Researcher: The target is a lipocalin-like domain-containing protein from Reichenbachiella.

Target sequence: MTQCGTKDINRSFSSDQTNRLLSADAEKAWILVSRIENGENVYNDCLENNSLTFVHATTEDSLYVLGRATNCGSTTTIDTLYKAKYTLDANDNEIFQNTISLTDESHQSIESIQVGELTSSILKVSYTANGRAIQESYSY

Starting minibinder: MTDAELLAALSPDAYRDPTSIRLVRNATGEDKRALNEKLFAIDQEWLDKKISFAEYERRANAEKNAFMEKLIEKERQ

Modelled complex:
């Protein structure tokens, strides 16, 4: 039985409202707070300052994942780990259906991101990448 | 919202700062709820296009700072 306060956080948003929360009508970088891979907490210092950046532009919406390369001990440089175009899955009434669909993904085979929680300050997501189940929390 | 998520929302470095971690861990549910209610109202004004994003950020940051200042004062008792 689920008794958590998730309902207080999970609002129904239109696709327009969702994109405003994600992108601030322009560009918004969300800072990684936690990462779980296949149920294992893998957050560490190498993930410090990793971010998920949503960019809303007139002709397209873009997602950038920024972070350190895999050998982070030899560099502090933040790179674009991958990028994609995104669209927000909505029903006939323009209500966001908690799925961000990705196309033109440049680095990993991620087709969609499931949104579990979204406020102005908190973004919780899950997705599959390279056969691994990923759960992440981001904050702004 | 977990304490780690709240800390990260308070500032980019708060989730790693021992003082901020202690303050938030010891904060009451009432204090956290009061902050959430204030932030929710500001969010709604942004979503309803009543204020600019800059004004949203200014107001949200002011409430976050007031929250932390209250926690610091409580700890000094």
């Amino acid at each position: 039985m689920t008794q958590c306060g998730t309902k207080d956080i999970n609002r129904s948003f239109s696709s327009d409202q969702t994109n405003r929360l994600l992108s601030a009508d322009a560009e918004k970088a969300w800072i990684l707070v936690s990462r779980i891979e296949n149920g294992e907490n893998v957050y560490n210092d190498c993930l410090e300052n990793n971010s998920l950046t949503f960019v809303h532009a007139t002709t397209e919406d873009s997602l950038y994942v920024l972070g350190r390369a895999t050998n982070c001990g030899s560099t502090t440089t933040i790179d674009t780990l991958y990028k994609a175009k995104y669209t927000l899955d909505a029903n006939d009434n323009e209500i966001f259906q908690n799925t961000i669909s990705l196309t033109d993904e440049s680095h990993q085979s991620i087709e969609s991101i499931q949104v579990g929680e979204l406020t102005s300050s908190i973004l919780k997501v899950s997705y599959t990448a390279n056969g691994r189940a990923i759960q992440e929390s981001y904050s702004y | 919202m977990t304490d780690a998520e709240l800390l990260a929302a308070l500032s980019p470095d708060a989730y790693r700062d021992p003082t901020s971690i202690r303050l938030v861990r010891n904060a009451t549910g009432e204090d956290k709820r009061a902050l959430n209610e204030k932030l929710f109202a500001i969010d709604q004004e942004w979503l309803d296009k009543k204020i600019s994003f800059a004004e949203y950020e200014r107001r949200a940051n002011a409430e976050k700072n007031a929250f932390m200042e209250k926690l610091i004062e409580k700890e000094r008792q």

Modeller: Every structure and binding outcome here is a computed prediction, not a measurement.

Researcher: Is the effect of W to D at binder position 46 on affinity positive, negative, or null?

Modeller: Negative, by prediction. W46, in helix 4, lies against target R20, A24 and D25, with a backbone hydrogen bond to R20. The mutant has no reliable pose, perhaps because aspartate removes the broad ring and puts a negative charge near D25. The start remains our working design.

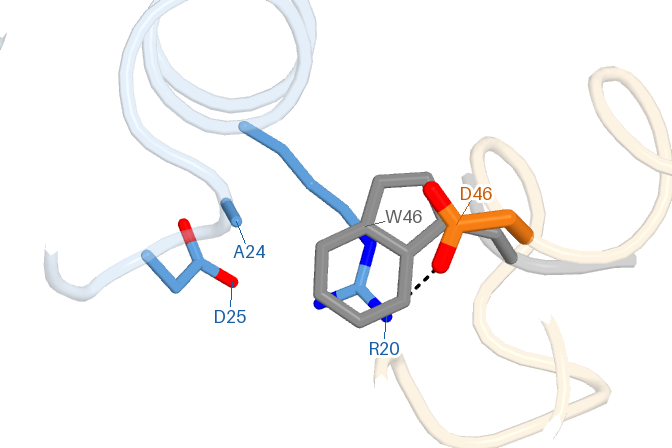
W to D at position 46 beside R20, A24 and D25, with the old side chain gray, the new one orange and target residues blue. These views use one predicted model apiece and draw its polar contacts as dashes; the discussion ignores those that don't recur across predictions.

Researcher: How does binding shift, if at all, with F to Y at position 40?

Modeller: It doesn't shift appreciably in the model. F40, also in helix 4, rests on target R11, while tyrosine finds no lasting partner. That contact seems to contribute little, and F40 stays.

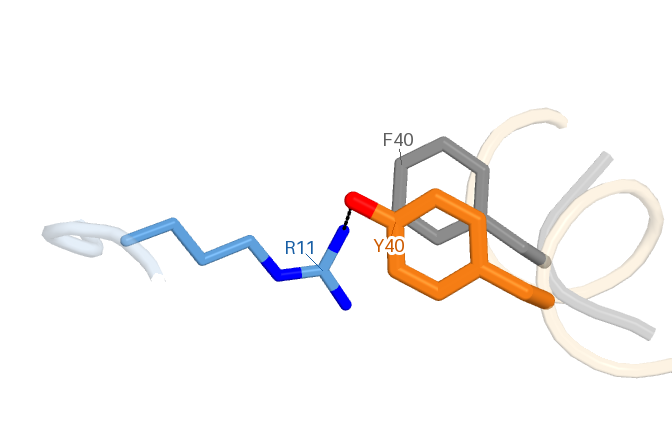
F to Y at position 40, near target R11.

Researcher: Tell me whether L to K at position 47 affects binding.

Modeller: It seems to: predicted binding weakens greatly. L47 nestles against target F13, Q17 and L21 and makes a backbone hydrogen bond to R20. With lysine, the binder cannot be placed confidently. A charge probably suits this largely greasy patch poorly.

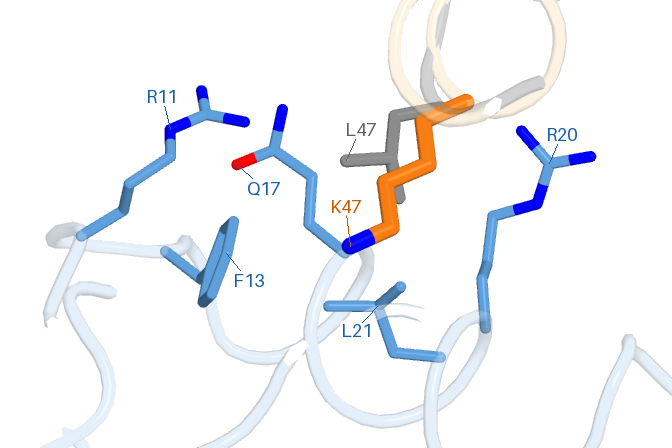
L to K at position 47, overlaid on the earlier pose, with target F13, Q17, R20 and L21.

Researcher: Does F to D at position 40 cost us anything?

Modeller: No cost; predicted binding holds. The ring's contact with target R11 disappears, while binder D43 settles against target S120. Again the ring looks dispensable, but with no gain the swap is left behind.

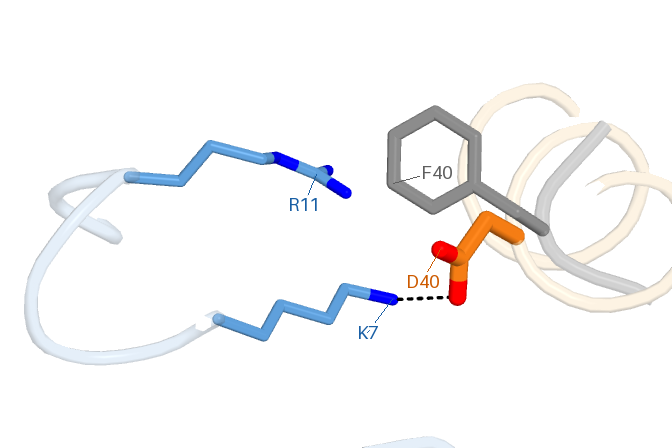
F to D at position 40, with target K7 and R11.

Researcher: Take A to F at position 9 with Y to S at position 56. Is the effect positive, negative, or null?

Modeller: Positive, as predicted, and both enter the working design. In helix 1, A9's backbone hydrogen bond to target S139 gives way to F9 leaning on target S121. In helix 5, S56 gives up tyrosine's hydrogen bond and packing with target S120, which binder D43 now nestles against. Binder R16 also stops packing against target E48. This mutant alone cannot tell us which swap helps.

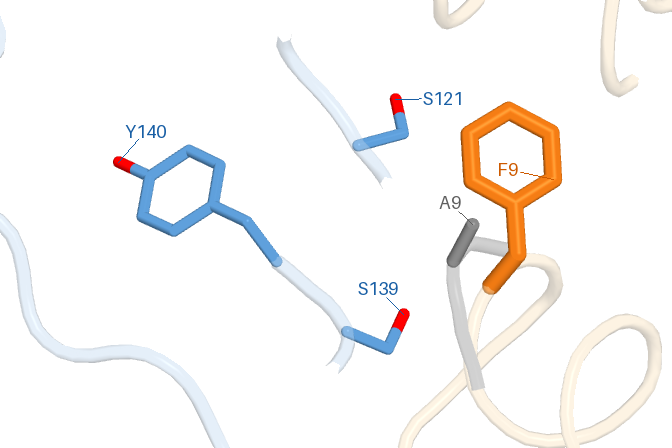
A to F at position 9, with target S121, S139 and Y140.

Researcher: Which way, if any, does binding move with F to V at position 53?

Modeller: Sharply downward in the prediction. F53, in helix 5, spans target A24 and Y140. Valine yields no dependable pose; although hydrophobic, it is probably too short to replace the ring.

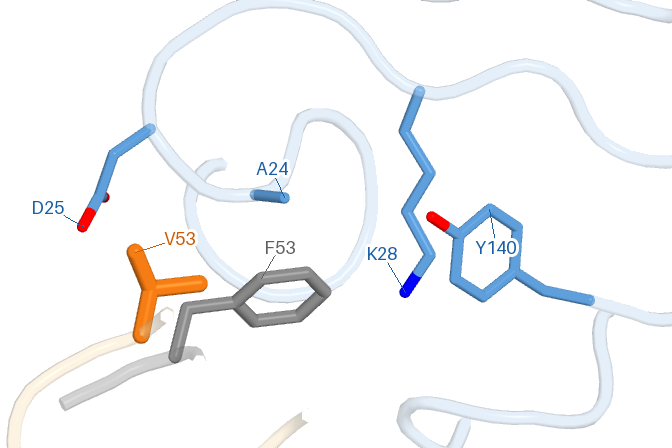
F to V at position 53, with target A24, D25, K28 and Y140.

Researcher: Tell me whether L to D at position 47 makes a difference.

Modeller: It appears to: modelled binding is far weaker, with no convincing pose. Aspartate likely covers little of the surface leucine meets on target F13, Q17 and L21, and burying its charge would be costly.

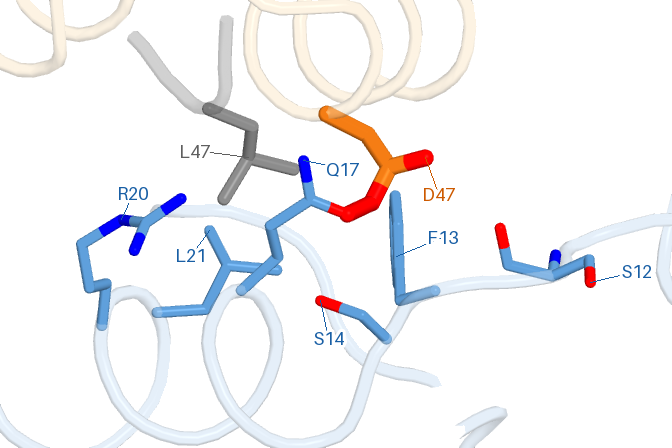
L to D at position 47, with target F13, Q17, R20 and L21.

Researcher: Do E to H at position 5 and L to Y at position 47 together cost us anything?

Modeller: Yes, much of the predicted binding is lost, and the pose is uncertain. E5 normally forms a salt bridge with target K124, hydrogen-bonds to S137 and touches V33 and I122. Histidine would probably forfeit that bridge, and tyrosine may crowd leucine's site by target F13, but their effects cannot be separated.

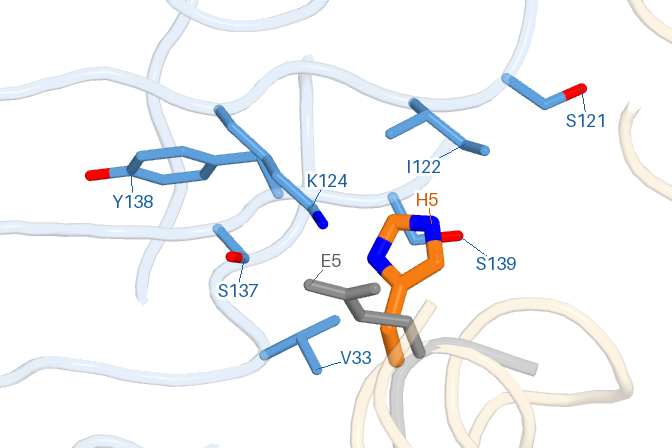
E to H at position 5, with target V33, I122, K124 and S137.

Researcher: Is A to L at position 8 positive, negative, or null for affinity?

Modeller: Positive in the model, so L8 joins the working design. Alanine reaches only target V33, whereas leucine adds I122 and a backbone hydrogen bond to S139, plausibly filling a hydrophobic gap. The binder also repositions: F9 moves from target S121 to T119 and I122, and E5 leaves target S137 and approaches the like-charged E117.

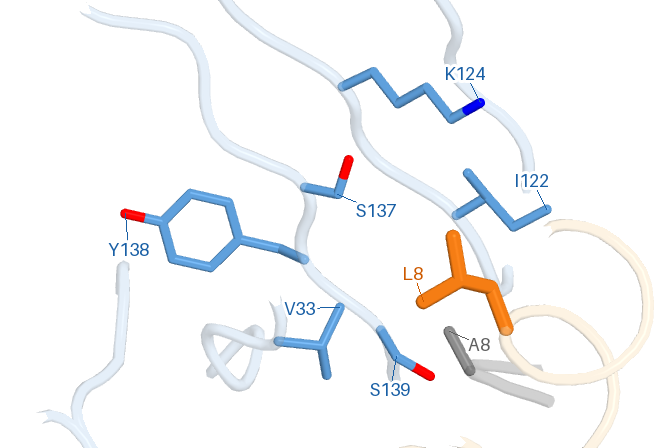
A to L at position 8, with the old binder overlaid on the new pose beside target V33, I122 and S139.

Researcher: How does binding shift, if at all, with L to V at position 8?

Modeller: It is predicted to shift downward. Valine keeps target I122 but loses V33 and the S139 bond, presumably for lack of reach. The pose changes, taking binder F9 off target T119 and I122, though binder R16 gains a salt bridge to target E48.

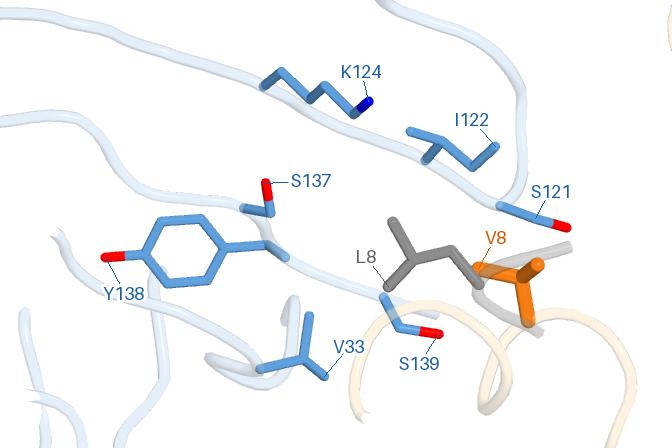
L to V at position 8, with target V33, I122 and S139.

Researcher: Tell me whether F to L at position 40 affects binding.

Modeller: It seems to: computed binding weakens. Leucine only grazes target R11 and T119. Elsewhere, binder P12 loses target S139 and Y140, and binder F9 trades target T119 for S121. Since tyrosine and aspartate are tolerated in the starting design, these distant changes may matter more than the missing ring.

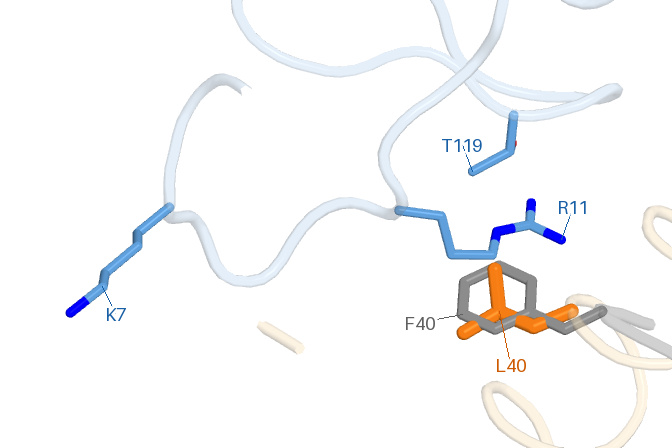
F to L at position 40, with target K7, R11 and T119.

Researcher: Does E to Q at position 5 cost us anything?

Modeller: No, it gains predicted binding, and the working design takes Q5. Glutamate pairs with target K124 but sits near the negative E117. Neutral glutamine hydrogen-bonds to both and touches I122, so relief of repulsion may outweigh the lost salt bridge. Binder R16 also moves its hydrogen bond from target Y43 to the V33 backbone.

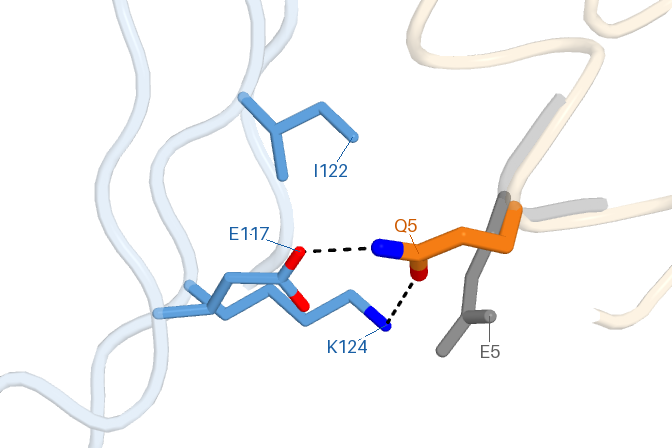
E to Q at position 5, with target E117, I122 and K124.

Researcher: Is the effect of Y to D at position 15 positive, negative, or null?

Modeller: Strongly negative, by prediction. Y15, in helix 2, lies over target V33, and the mutant finds no trustworthy placement. A small, charged side chain is probably a poor cover for that nonpolar surface.

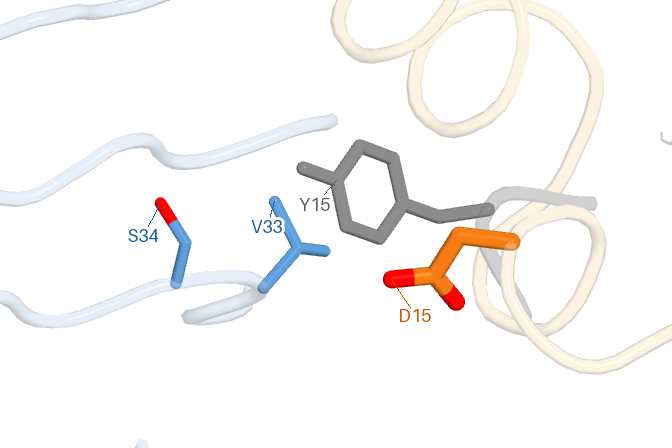
Y to D at position 15, overlaid on the earlier pose, with target V33 and S34.

Researcher: How does binding respond to R to M at position 16 plus K to D at position 64?

Modeller: It falls steeply in the model, leaving the pose unresolved. R16 hydrogen-bonds to the backbone of target V33 and rests on Y43, while binder K64, in helix 5, bonds to target S121. Neither new side chain can donate those hydrogen bonds, though either swap could be responsible.

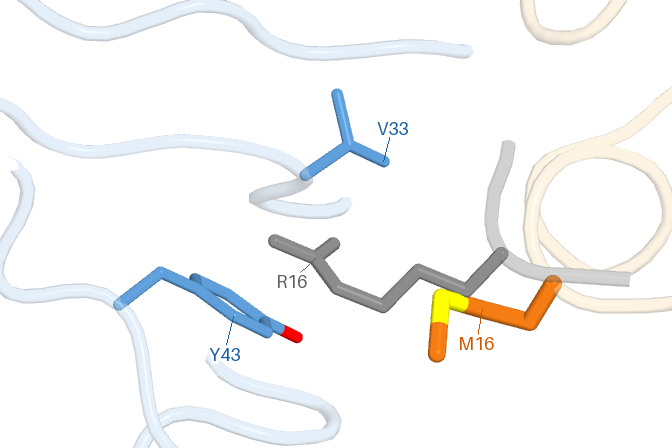
R to M at position 16, with target V33 and Y43.

Researcher: Tell me whether L to R at position 8 with K to G at position 49 changes binding.

Modeller: It seems to: expected binding is much weaker, with no settled pose. Arginine brings charge to leucine's spot by target V33 and I122, and glycine removes a loop side chain that lies along target R20. Either or both could hurt.

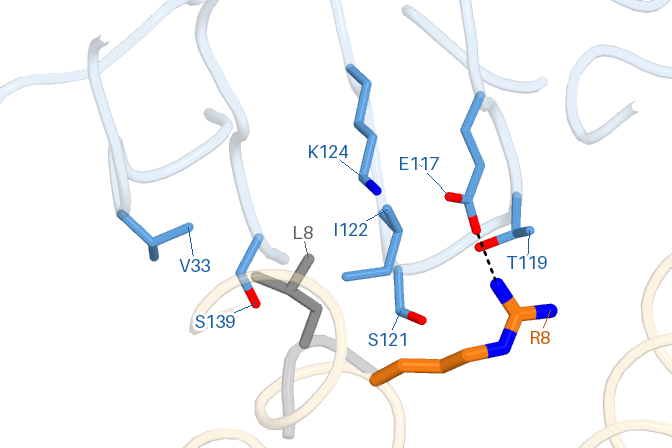
L to R at position 8, with target V33, I122, K124 and S139.

Researcher: Is there a cost to L to V at position 47 with K to Q at position 49?

Modeller: Yes, a large predicted one. V47 still meets target F13, Q17 and L21, and Q49 still meets target R20. Position 47's backbone bond to R20 goes, as do binder Q5's bond to target K124 and binder R16's hold on target V33 and Y43. Yet new bonds appear, including binder D48 to target Q17, so the contacts don't readily explain so large a drop.

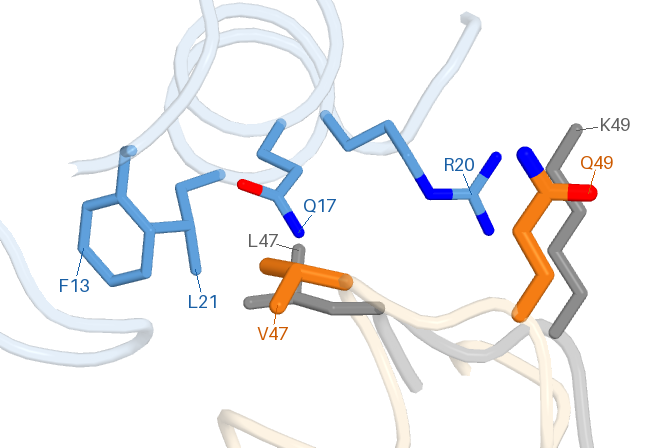
L to V at position 47 and K to Q at position 49, with target F13, Q17, R20 and L21.

Researcher: Is L to W at position 8 positive, negative, or null?

Modeller: Heavily negative in the prediction. Tryptophan keeps target V33 and reaches I31, but loses I122 and the S139 bond. The binder shifts, and its Q5 loses the bonds to target E117 and K124. The ring seems too bulky for leucine's place.

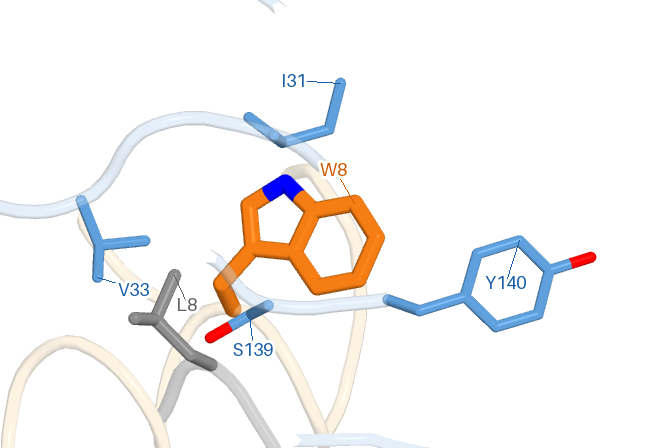
L to W at position 8, with the old binder overlaid on the new pose beside target I31, V33 and S139.

Researcher: How does binding shift, if at all, with F to A at position 9?

Modeller: Upward, by prediction, and the swap is kept. Alanine retains target I122 while giving up T119, and binder L8 gains target S137. Binder Q5 loses target I122 and K124, and binder P12 loses target Y140, so the contacts leave the gain unexplained. It hints that S56 drives the earlier paired improvement, although the surrounding sequence now differs.

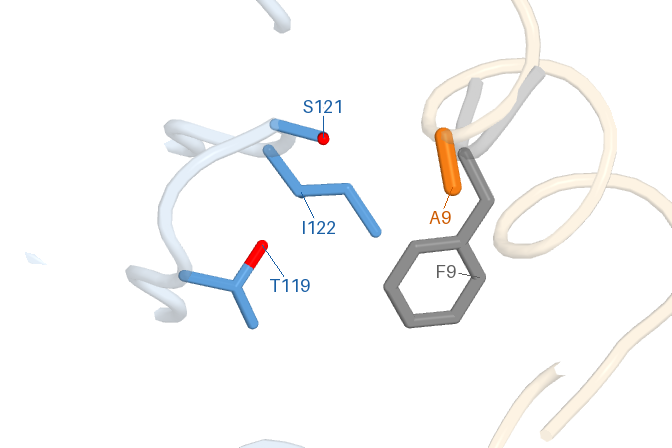
F to A at position 9, with target T119, S121 and I122.

Researcher: Which design ranks highest overall?

Modeller: This one, carrying E to Q at position 5, A to L at position 8 and Y to S at position 56. It has a confidently modelled interface and is predicted to bind far better than the start.

Final sequence: MTDAQLLLALSPDAYRDPTSIRLVRNATGEDKRALNEKLFAIDQEWLDKKISFAESERRANAEKNAFMEKLIEKERQ

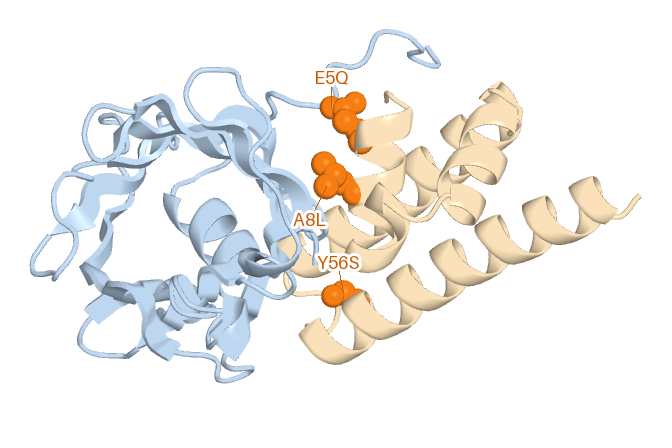
The final complex, with the target pale blue, the binder pale orange and side chains that differ from the start as orange spheres.

Researcher: What does this target want from a binder?

Modeller: The predictions favor well-fitted hydrophobic side chains: L47 against target F13 and L21, and L8 across target V33 and I122. They also favor aromatic rings, with W46 on target R20 and A24, F53 on target A24 and Y140, and Y15 on target V33. Neutral, polar Q5 is preferred beside target E117, as are a small residue at position 9 and, less certainly, one at 56. Binder R16, K49 and K64 look worth keeping, though the evidence comes from paired swaps.

They argue against charge at 47, aspartate at 15 or 46, valine at 53, and shrinking or greatly enlarging L8. Position 40 is more forgiving, although leucine there lowers predicted binding.